# Side-chain changes in a minibinder for an IPExxxVDY family protein

The target is an IPExxxVDY family protein from Spirosomataceae, and the binder is a 63-residue minibinder.

Target sequence: MILDYLPEINNFGEKLIRLYDFDSKQAMAFAKVLKKVVIEDLQVLDLSTLDFIEKKNCNLILRLSYEDEGIRTNNEETFYCDLTLDSFVKMLELIRPFCTKETRSHQHLYDIDTPIDFLFSPLGTWDMEF

Starting binder sequence: GNMKDKIIRIEVIAKTKRQARKLVREVLKEEYGLEEPDWQYMKVIQIPHSDGTSTFIFFVEKN

Structure prediction before any mutation:
Amino acid sequence: MILDYLPEINNFGEKLIRLYDFDSKQAMAFAKVLKKVVIEDLQVLDLSTLDFIEKKNCNLILRLSYEDEGIRTNNEETFYCDLTLDSFVKMLELIRPFCTKETRSHQHLYDIDTPIDFLFSPLGTWDMEF
Amino acid sequence: GNMKDKIIRIEVIAKTKRQARKLVREVLKEEYGLEEPDWQYMKVIQIPHSDGTSTFIFFVEKN
């Protein structure tokens, strides 16, 4: 599973944080950690602590918030995903289909109107068309 | 996939891919009765126009 940041994916200023190049076992591993750390234990999840995640050019930190702020950064190196508990539960539901079978489909892990999208894109997805 | 994989083609006009995704979610909910996570994105084709809009053609797969 690879974590990267794409600062400009088109001419419209759209930005992308993605988790990509994973199989169903890695999707399950991420789902279990998200469920345990953020949803059950109400703790911060720093993705750099996960041995199955290779960081290309950034880090991502998942945090509980009172409001859905989405992914934000001050330096384009460390990113904070600030979401409500309900939004992290919905994120886990969006991940679950990737845990049961291999697919070439992808998903956006939230629908918040922010400049930075969060993409979940397995191995063999058509990554030129995001 | 084949038609039993229930691939749905949706065409929308928008300025950005994000705006197009919002319209696609609305179409899937209203016309097909589908909400996330019951479907996933497969492919999108963007056809730009001279007025700054684009036609976006989305292919989605039912779970």

Every structure here is a computed model, and every effect is inferred by comparing the interface scores a structure prediction model gives to each design; nothing has been measured.

1. Could M42Y boost the avidity of the binder for the target? Yes, it is predicted to boost binding, and by a large margin. Residue 42 is on the binder's second strand. Met42 only grazes the target's Ser105, His106 and Trp126, and Tyr42 touches Arg104 and Ser105 just as lightly. Elsewhere, the binder's Glu61 adds a hydrogen bond to the target's Thr103, and its Arg18 settles against Asp113. The new side chain's own contacts are too slight to explain so large a gain. This variant becomes the current lead.

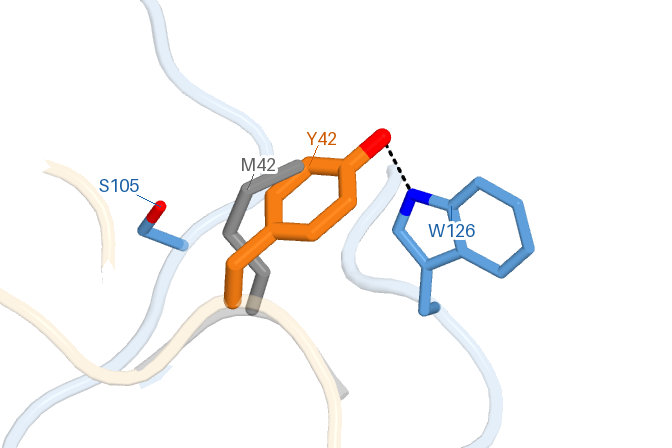
Close-up of M42Y, with the old side chain in gray, the new one in orange and the target's Ser105 and Trp126 in blue. Throughout, dashed lines are the polar contacts of just the one model drawn; the description keeps to bonds found in a majority of the models.

2. Tell me whether the P37K variant gains or loses affinity for the target. It gains affinity, according to the prediction. Residue 37 is in the loop before the second strand. Pro37 rests against the target's Glu93 and Leu94; Lys37 keeps only the Glu93 contact. A likely reason is charge, since a positive lysine suits an acidic neighbor better than an uncharged proline does. The backbone of the binder's Glu36 also gains a hydrogen bond to Gln107, while Gln46 loses its contact with Phe12. The replacement is kept, and the next variants build on it.

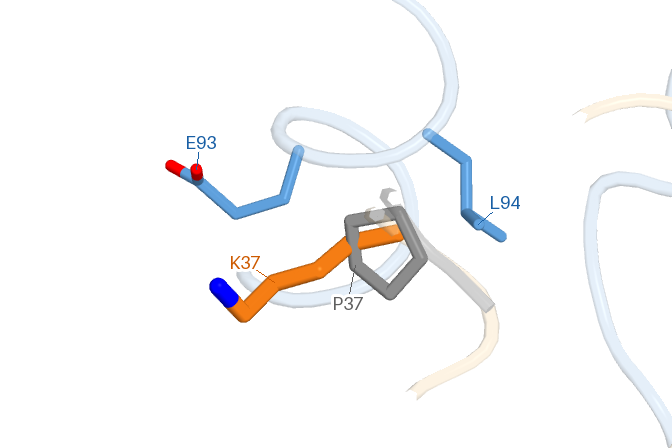
Close-up of P37K, with the target's Glu93 and Leu94.

3. True or false: E61A would cost the binder some of its binding to the target. True, binding is predicted to be lost. Glu61 is on the binder's third strand, where its side chain hydrogen-bonds to the target's Thr103 and Ser105. Ala61 has no steady contact with the target. The binder's Gln40 picks up a hydrogen bond to Ser105, but that doesn't make up the difference. The simplest inference is that alanine has no polar group with which to replace the lost bonds. The current lead keeps Glu61.

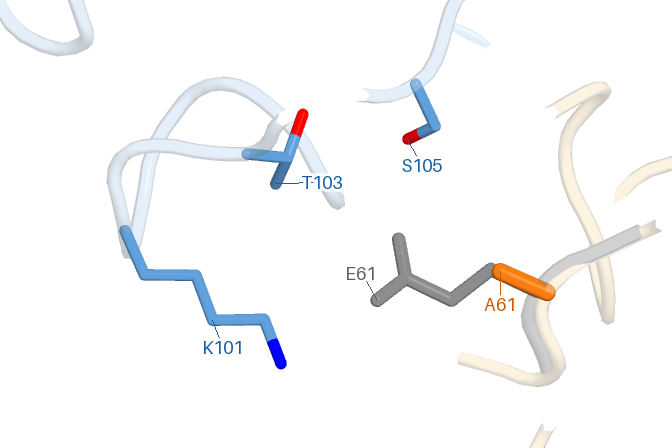
Close-up of E61A, with the target's Lys101, Thr103 and Ser105.

4. What's the verdict on R21L? Unfavourable, with much weaker binding expected. Arg21, on the binder's second helix, forms salt bridges with the target's Glu14 and Asp117 and lies against His108. Leu21 still meets His108, but both salt bridges are gone, and the binder's Arg25 loses its own salt bridge with Asp111. Leucine is uncharged, so it probably leaves the two acidic residues without a partner. The current lead is unchanged.

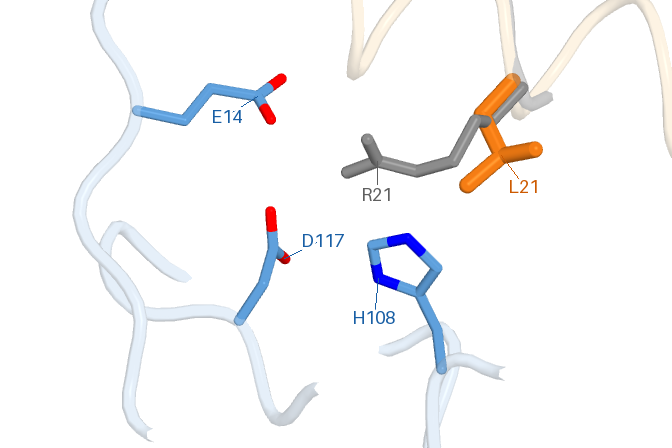
Close-up of R21L, with the target's Glu14, His108 and Asp117.

5. Could R21N/Q40F strengthen the binder's hold on the target? No, it is predicted to weaken binding, and severely. Asn21, on the second helix, has no steady contact with the target, so the salt bridges to Glu14 and Asp117 disappear along with the contact to His108. On the second strand, Gln40 sits against Phe98 and Ser105, and Phe40 reaches further, to Pro97, Phe98, Thr103 and Ser105. The wider contact at position 40 doesn't rescue the variant. Losing the charge at position 21 is a plausible cause, though the pair was not separated. Neither replacement is carried forward.

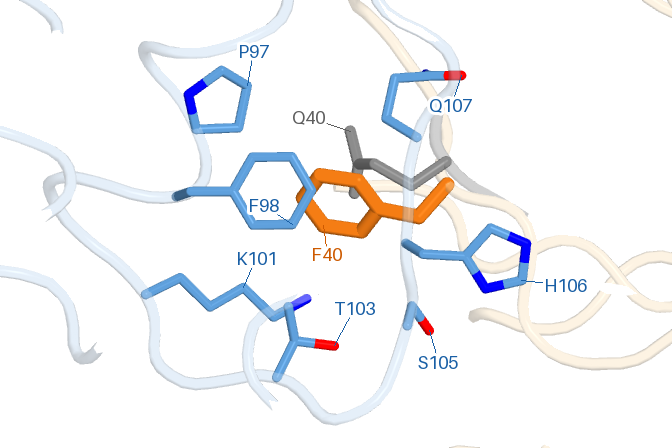
Close-up of Q40F from the R21N/Q40F variant, with the target's Pro97, Phe98, Lys101, Thr103, Ser105, His106 and Gln107.

6. Does the E61K variant gain or lose affinity for the target? It loses affinity in the prediction. This is the third-strand position again, now with its charge reversed. Glu61's hydrogen bonds to the target's Thr103 and Ser105 vanish, and Lys61 only brushes Thr103. Gln40 again forms a hydrogen bond to Ser105, without restoring the loss. Lysine is long and polar, so size and polarity alone don't seem to be enough here. Glu61 stays in the current lead.

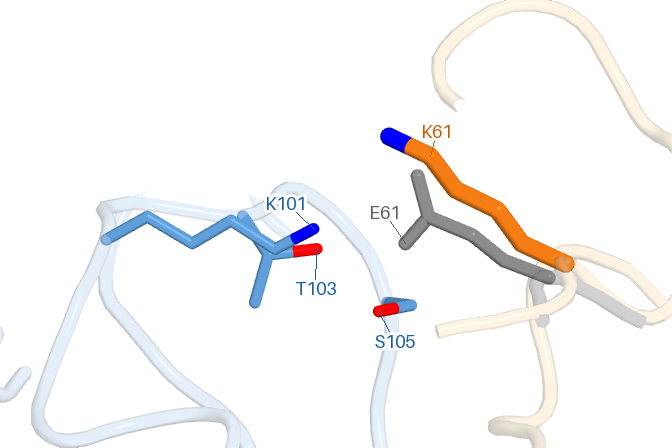
Close-up of E61K, with the target's Lys101, Thr103 and Ser105.

7. True or false: K17E would cost the binder some of its binding to the target. False; binding is predicted to hold about level. Lys17 is on the second helix, where its side chain hydrogen-bonds to the backbone of the target's Glu129 and rests against Phe130. Glu17 gives up both and makes only slight contact with Glu14 and His108. The binder's Glu36 also loses its backbone hydrogen bond to Gln107, while Arg18 gains a contact with Pro115. On contacts alone a loss would be expected, so the level result isn't explained by them. With no gain, the replacement is not adopted.

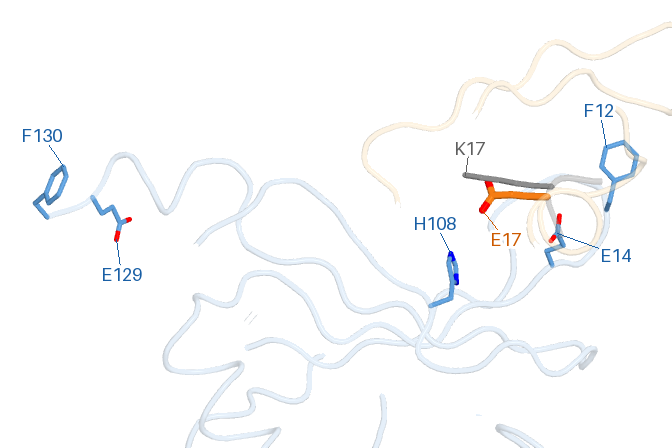
Close-up of K17E, with the target's Phe12, Glu14, His108, Glu129 and Phe130.

8. What's the verdict on K6G/R18D? Unfavourable, with weaker binding predicted. Lys6, on the first helix, has its positive charge near the target's Lys101, and Gly6 removes that like-charge pairing. Arg18, on the second helix, forms salt bridges with Glu14 and Asp117 and hydrogen-bonds to the backbone of Thr114. Asp18 loses all of this and puts a negative charge near Asp113 and Asp117. Repulsion there probably contributes, but the two replacements were not tested apart. The current lead stands.

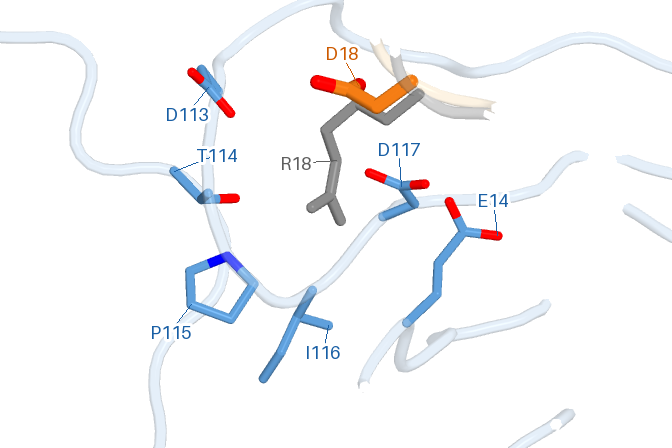
Close-up of R18D from the K6G/R18D variant, with the target's Glu14, Asp113, Thr114, Pro115, Ile116 and Asp117.

9. Could E61S improve the binder's grip on the target? No, weaker binding is predicted. Serine keeps a polar group on the third strand but is much shorter than glutamate. The hydrogen bonds to the target's Thr103 and Ser105 are lost, and Ser61 has only a faint contact with Ser105. Gln40 gains a hydrogen bond to Ser105 and Gln46 a contact with Phe12, yet the prediction still falls. Serine's short reach is a reasonable explanation. The current lead is unaltered.

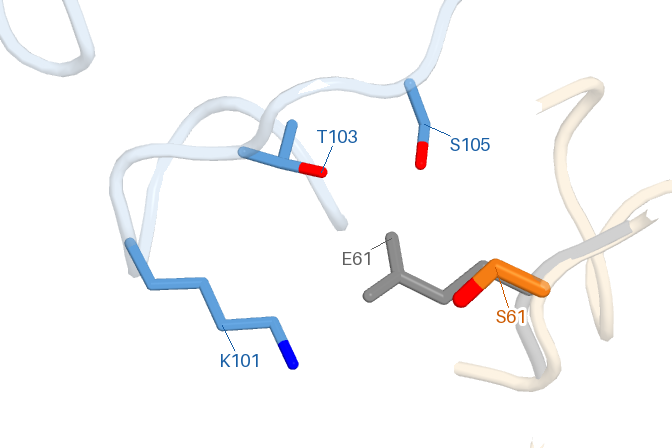
Close-up of E61S, with the target's Lys101, Thr103 and Ser105.

10. Tell me whether the W39F/V44I variant gains or loses affinity for the target. It is predicted to lose affinity. Both positions are on the second strand. The backbone of residue 39 keeps its hydrogen bond to the target's Gln107, whether the side chain is Trp or Phe. Val44 grazes Glu129, and Ile44 grazes His106 instead. Arg18's backbone even gains a hydrogen bond to Glu14, and Gln46 a contact with Phe12. The contacts therefore don't account for the loss, and neither replacement can be singled out. Both are dropped.

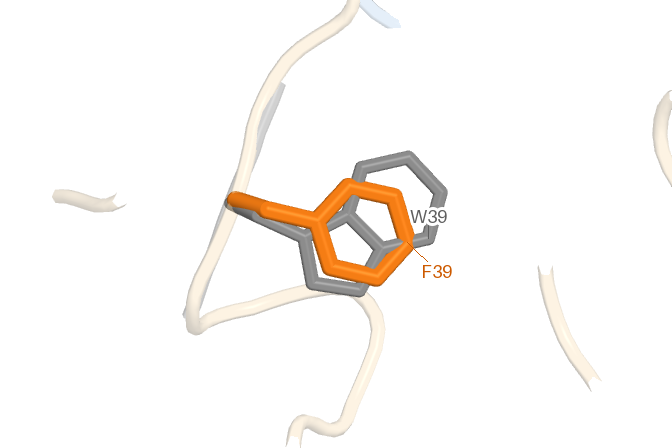
Close-up of W39F from the W39F/V44I variant, with no target residue close enough to be drawn.

11. True or false: E61I would cost the binder some of its binding to the target. True, some binding is expected to be lost. Isoleucine puts a greasy, branched side chain where the third strand had an acid. The hydrogen bonds to the target's Thr103 and Ser105 go, leaving only a light touch on Ser105. An oily side chain can't hydrogen-bond to these polar residues, which probably explains the drop. Glu61 is retained.

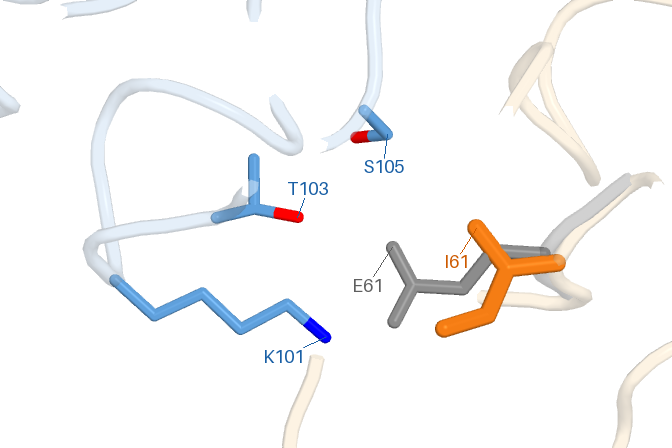
Close-up of E61I, with the target's Lys101, Thr103 and Ser105.

12. What's the verdict on R18Y/E61Q? Unfavourable: binding is predicted to weaken. On the second helix, Tyr18 lies against the target's Ile112 and Asp113 but gives up Arg18's salt bridges with Glu14 and Asp117 and its hydrogen bond to the backbone of Thr114. On the third strand, Gln61 keeps only slight contact with Thr103 and Ser105. Lys17 forms a new salt bridge with Glu14, which isn't enough to compensate. Both replacements remove a charge, a likely factor, but their shares can't be separated. The current lead remains.

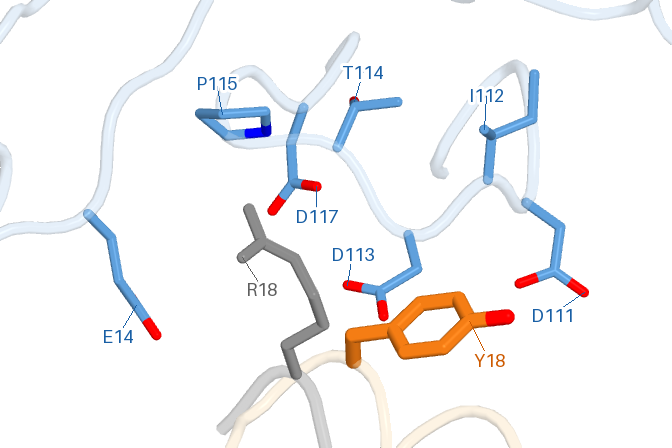
Close-up of R18Y from the R18Y/E61Q variant, with the target's Glu14, Asp111, Ile112, Asp113, Thr114, Pro115 and Asp117.

13. Could E36M/V44I raise the binder's affinity for the target? Yes, stronger binding is predicted. Glu36, in the loop before the second strand, rests against the target's Leu94 with its negative charge near Asp111. Met36 removes that clash of charges, keeps the backbone hydrogen bond to Gln107, and lies against Leu94, Gln107 and His108. On the second strand, Ile44 makes only slight contact with His106 and Met128. Thr16 gains a hydrogen bond to Glu14, while Arg25 loses its salt bridge with Asp111. Relief at position 36 is a plausible cause, though the pair was tested only together. Both replacements enter the current lead.

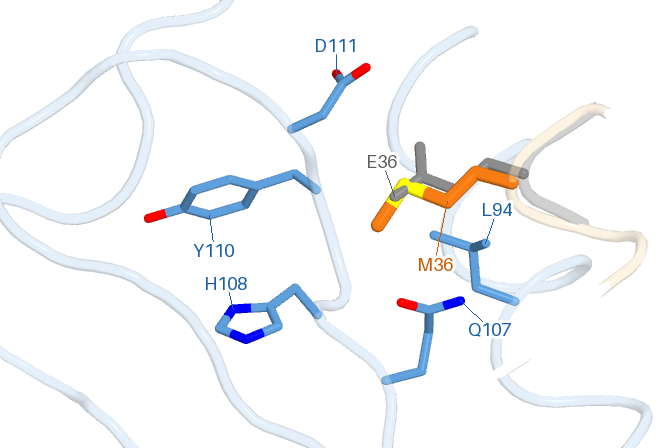
Close-up of E36M from the E36M/V44I variant, with the target's Leu94, Gln107, His108, Tyr110 and Asp111.

14. Does the Y41Q variant gain or lose affinity for the target? It loses affinity, by prediction. Tyr41, on the second strand, pairs backbone to backbone with the target's His106 and lies across His106, Gln107 and His108. Gln41 keeps the backbone pairing, and its side chain adds hydrogen bonds to His106 and to the backbone of Glu129, but it no longer covers Gln107 or His108. The broad aromatic ring seems to be worth more here than the extra polar bonds. Tyr41 stays.

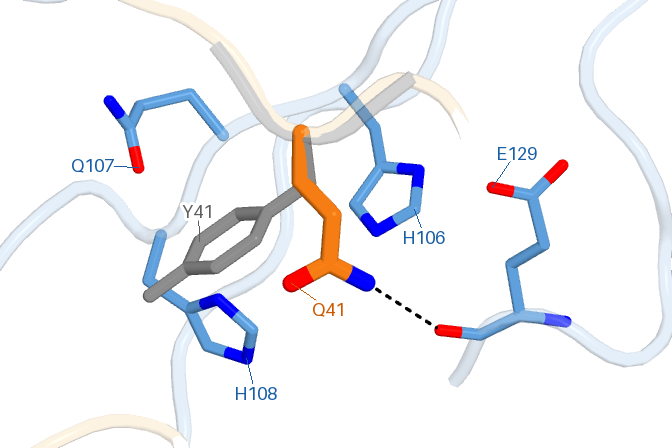
Close-up of Y41Q, with the target's His106, Gln107, His108 and Glu129.

15. True or false: R21Q would cost the binder some of its binding to the target. True, a loss of binding is predicted. In the current lead, Arg21 forms a salt bridge with the target's Asp117 and rests against His108. Gln21 has only a weak contact with His108, and Thr16 loses its hydrogen bond to Glu14. Glutamine is polar but uncharged, so it can't replace the salt bridge, which is the likeliest reason. The current lead keeps its arginine.

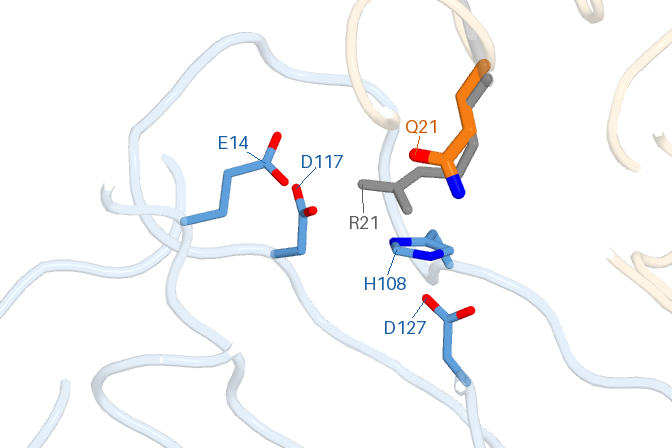
Close-up of R21Q, with the target's Glu14, His108, Asp117 and Asp127.

16. What's the verdict on E61F? Unfavourable, with weaker binding expected. Phe61 puts a large aromatic ring on the third strand in place of the acid. The hydrogen bonds to the target's Thr103 and Ser105 are lost, and the ring only skims Lys101. Gln40 gains a hydrogen bond to Ser105 and Tyr42 a contact with Arg104, without closing the gap. Bulk evidently doesn't stand in for hydrogen bonding at this position. The replacement is not kept.

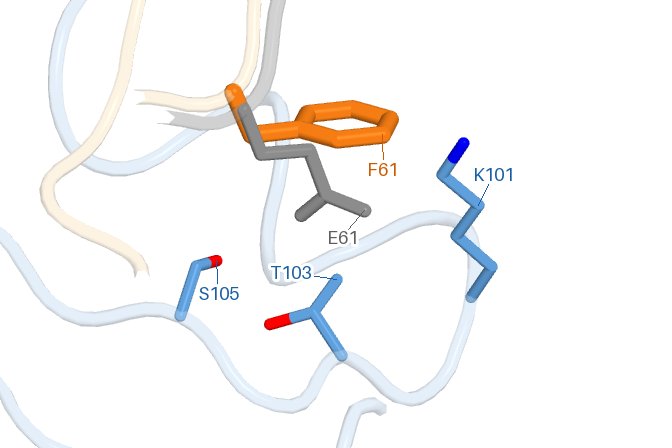
Close-up of E61F, with the target's Lys101, Thr103 and Ser105.

The best design overall is the variant from paragraph 13, which carries M42Y, P37K and E36M/V44I. It is predicted to bind far better than the starting design.

Final binder sequence: GNMKDKIIRIEVIAKTKRQARKLVREVLKEEYGLEMKDWQYYKIIQIPHSDGTSTFIFFVEKN

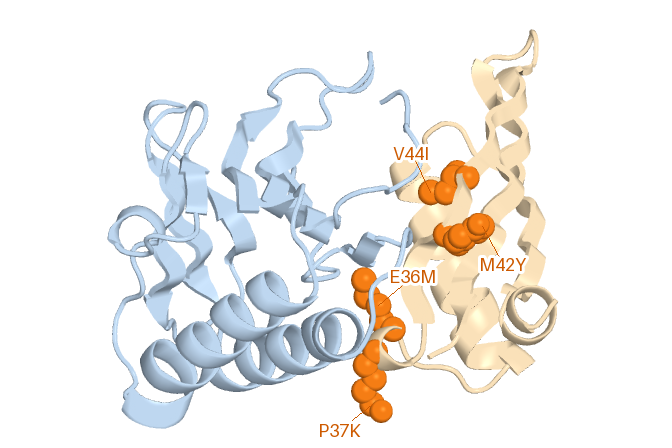
The whole final complex, with the target in pale blue, the binder in pale orange and the side chains that differ from the start as orange spheres.

What does this target want from a binder? The predictions favor positive charge on the second helix, facing the target's acidic Glu14 and Asp117. Arg21 is the clearest case: leucine and glutamine each weaken predicted binding on their own, and asparagine does no better alongside Q40F. Arg18 probably matters for the same reason, although it was changed only in company. Lys17, by contrast, appears to tolerate even a reversal of charge.

On the third strand, position 61 favors glutamate, which hydrogen-bonds to Thr103 and Ser105. Alanine, serine, lysine, isoleucine and phenylalanine all fall short there, and glutamine does too when paired with R18Y. On the second strand, tyrosine is favored at position 41, where it covers His106, Gln107 and His108, and at position 42, where the reason for the gain is less clear.

In the loop before that strand, lysine at position 37 suits Glu93. Methionine at position 36 looks better than an acid near Asp111, with the caution that V44I came with it. The things to avoid are uncharged side chains at position 21, any tested substitute for Glu61, and, more tentatively, new negative charge beside the target's aspartates.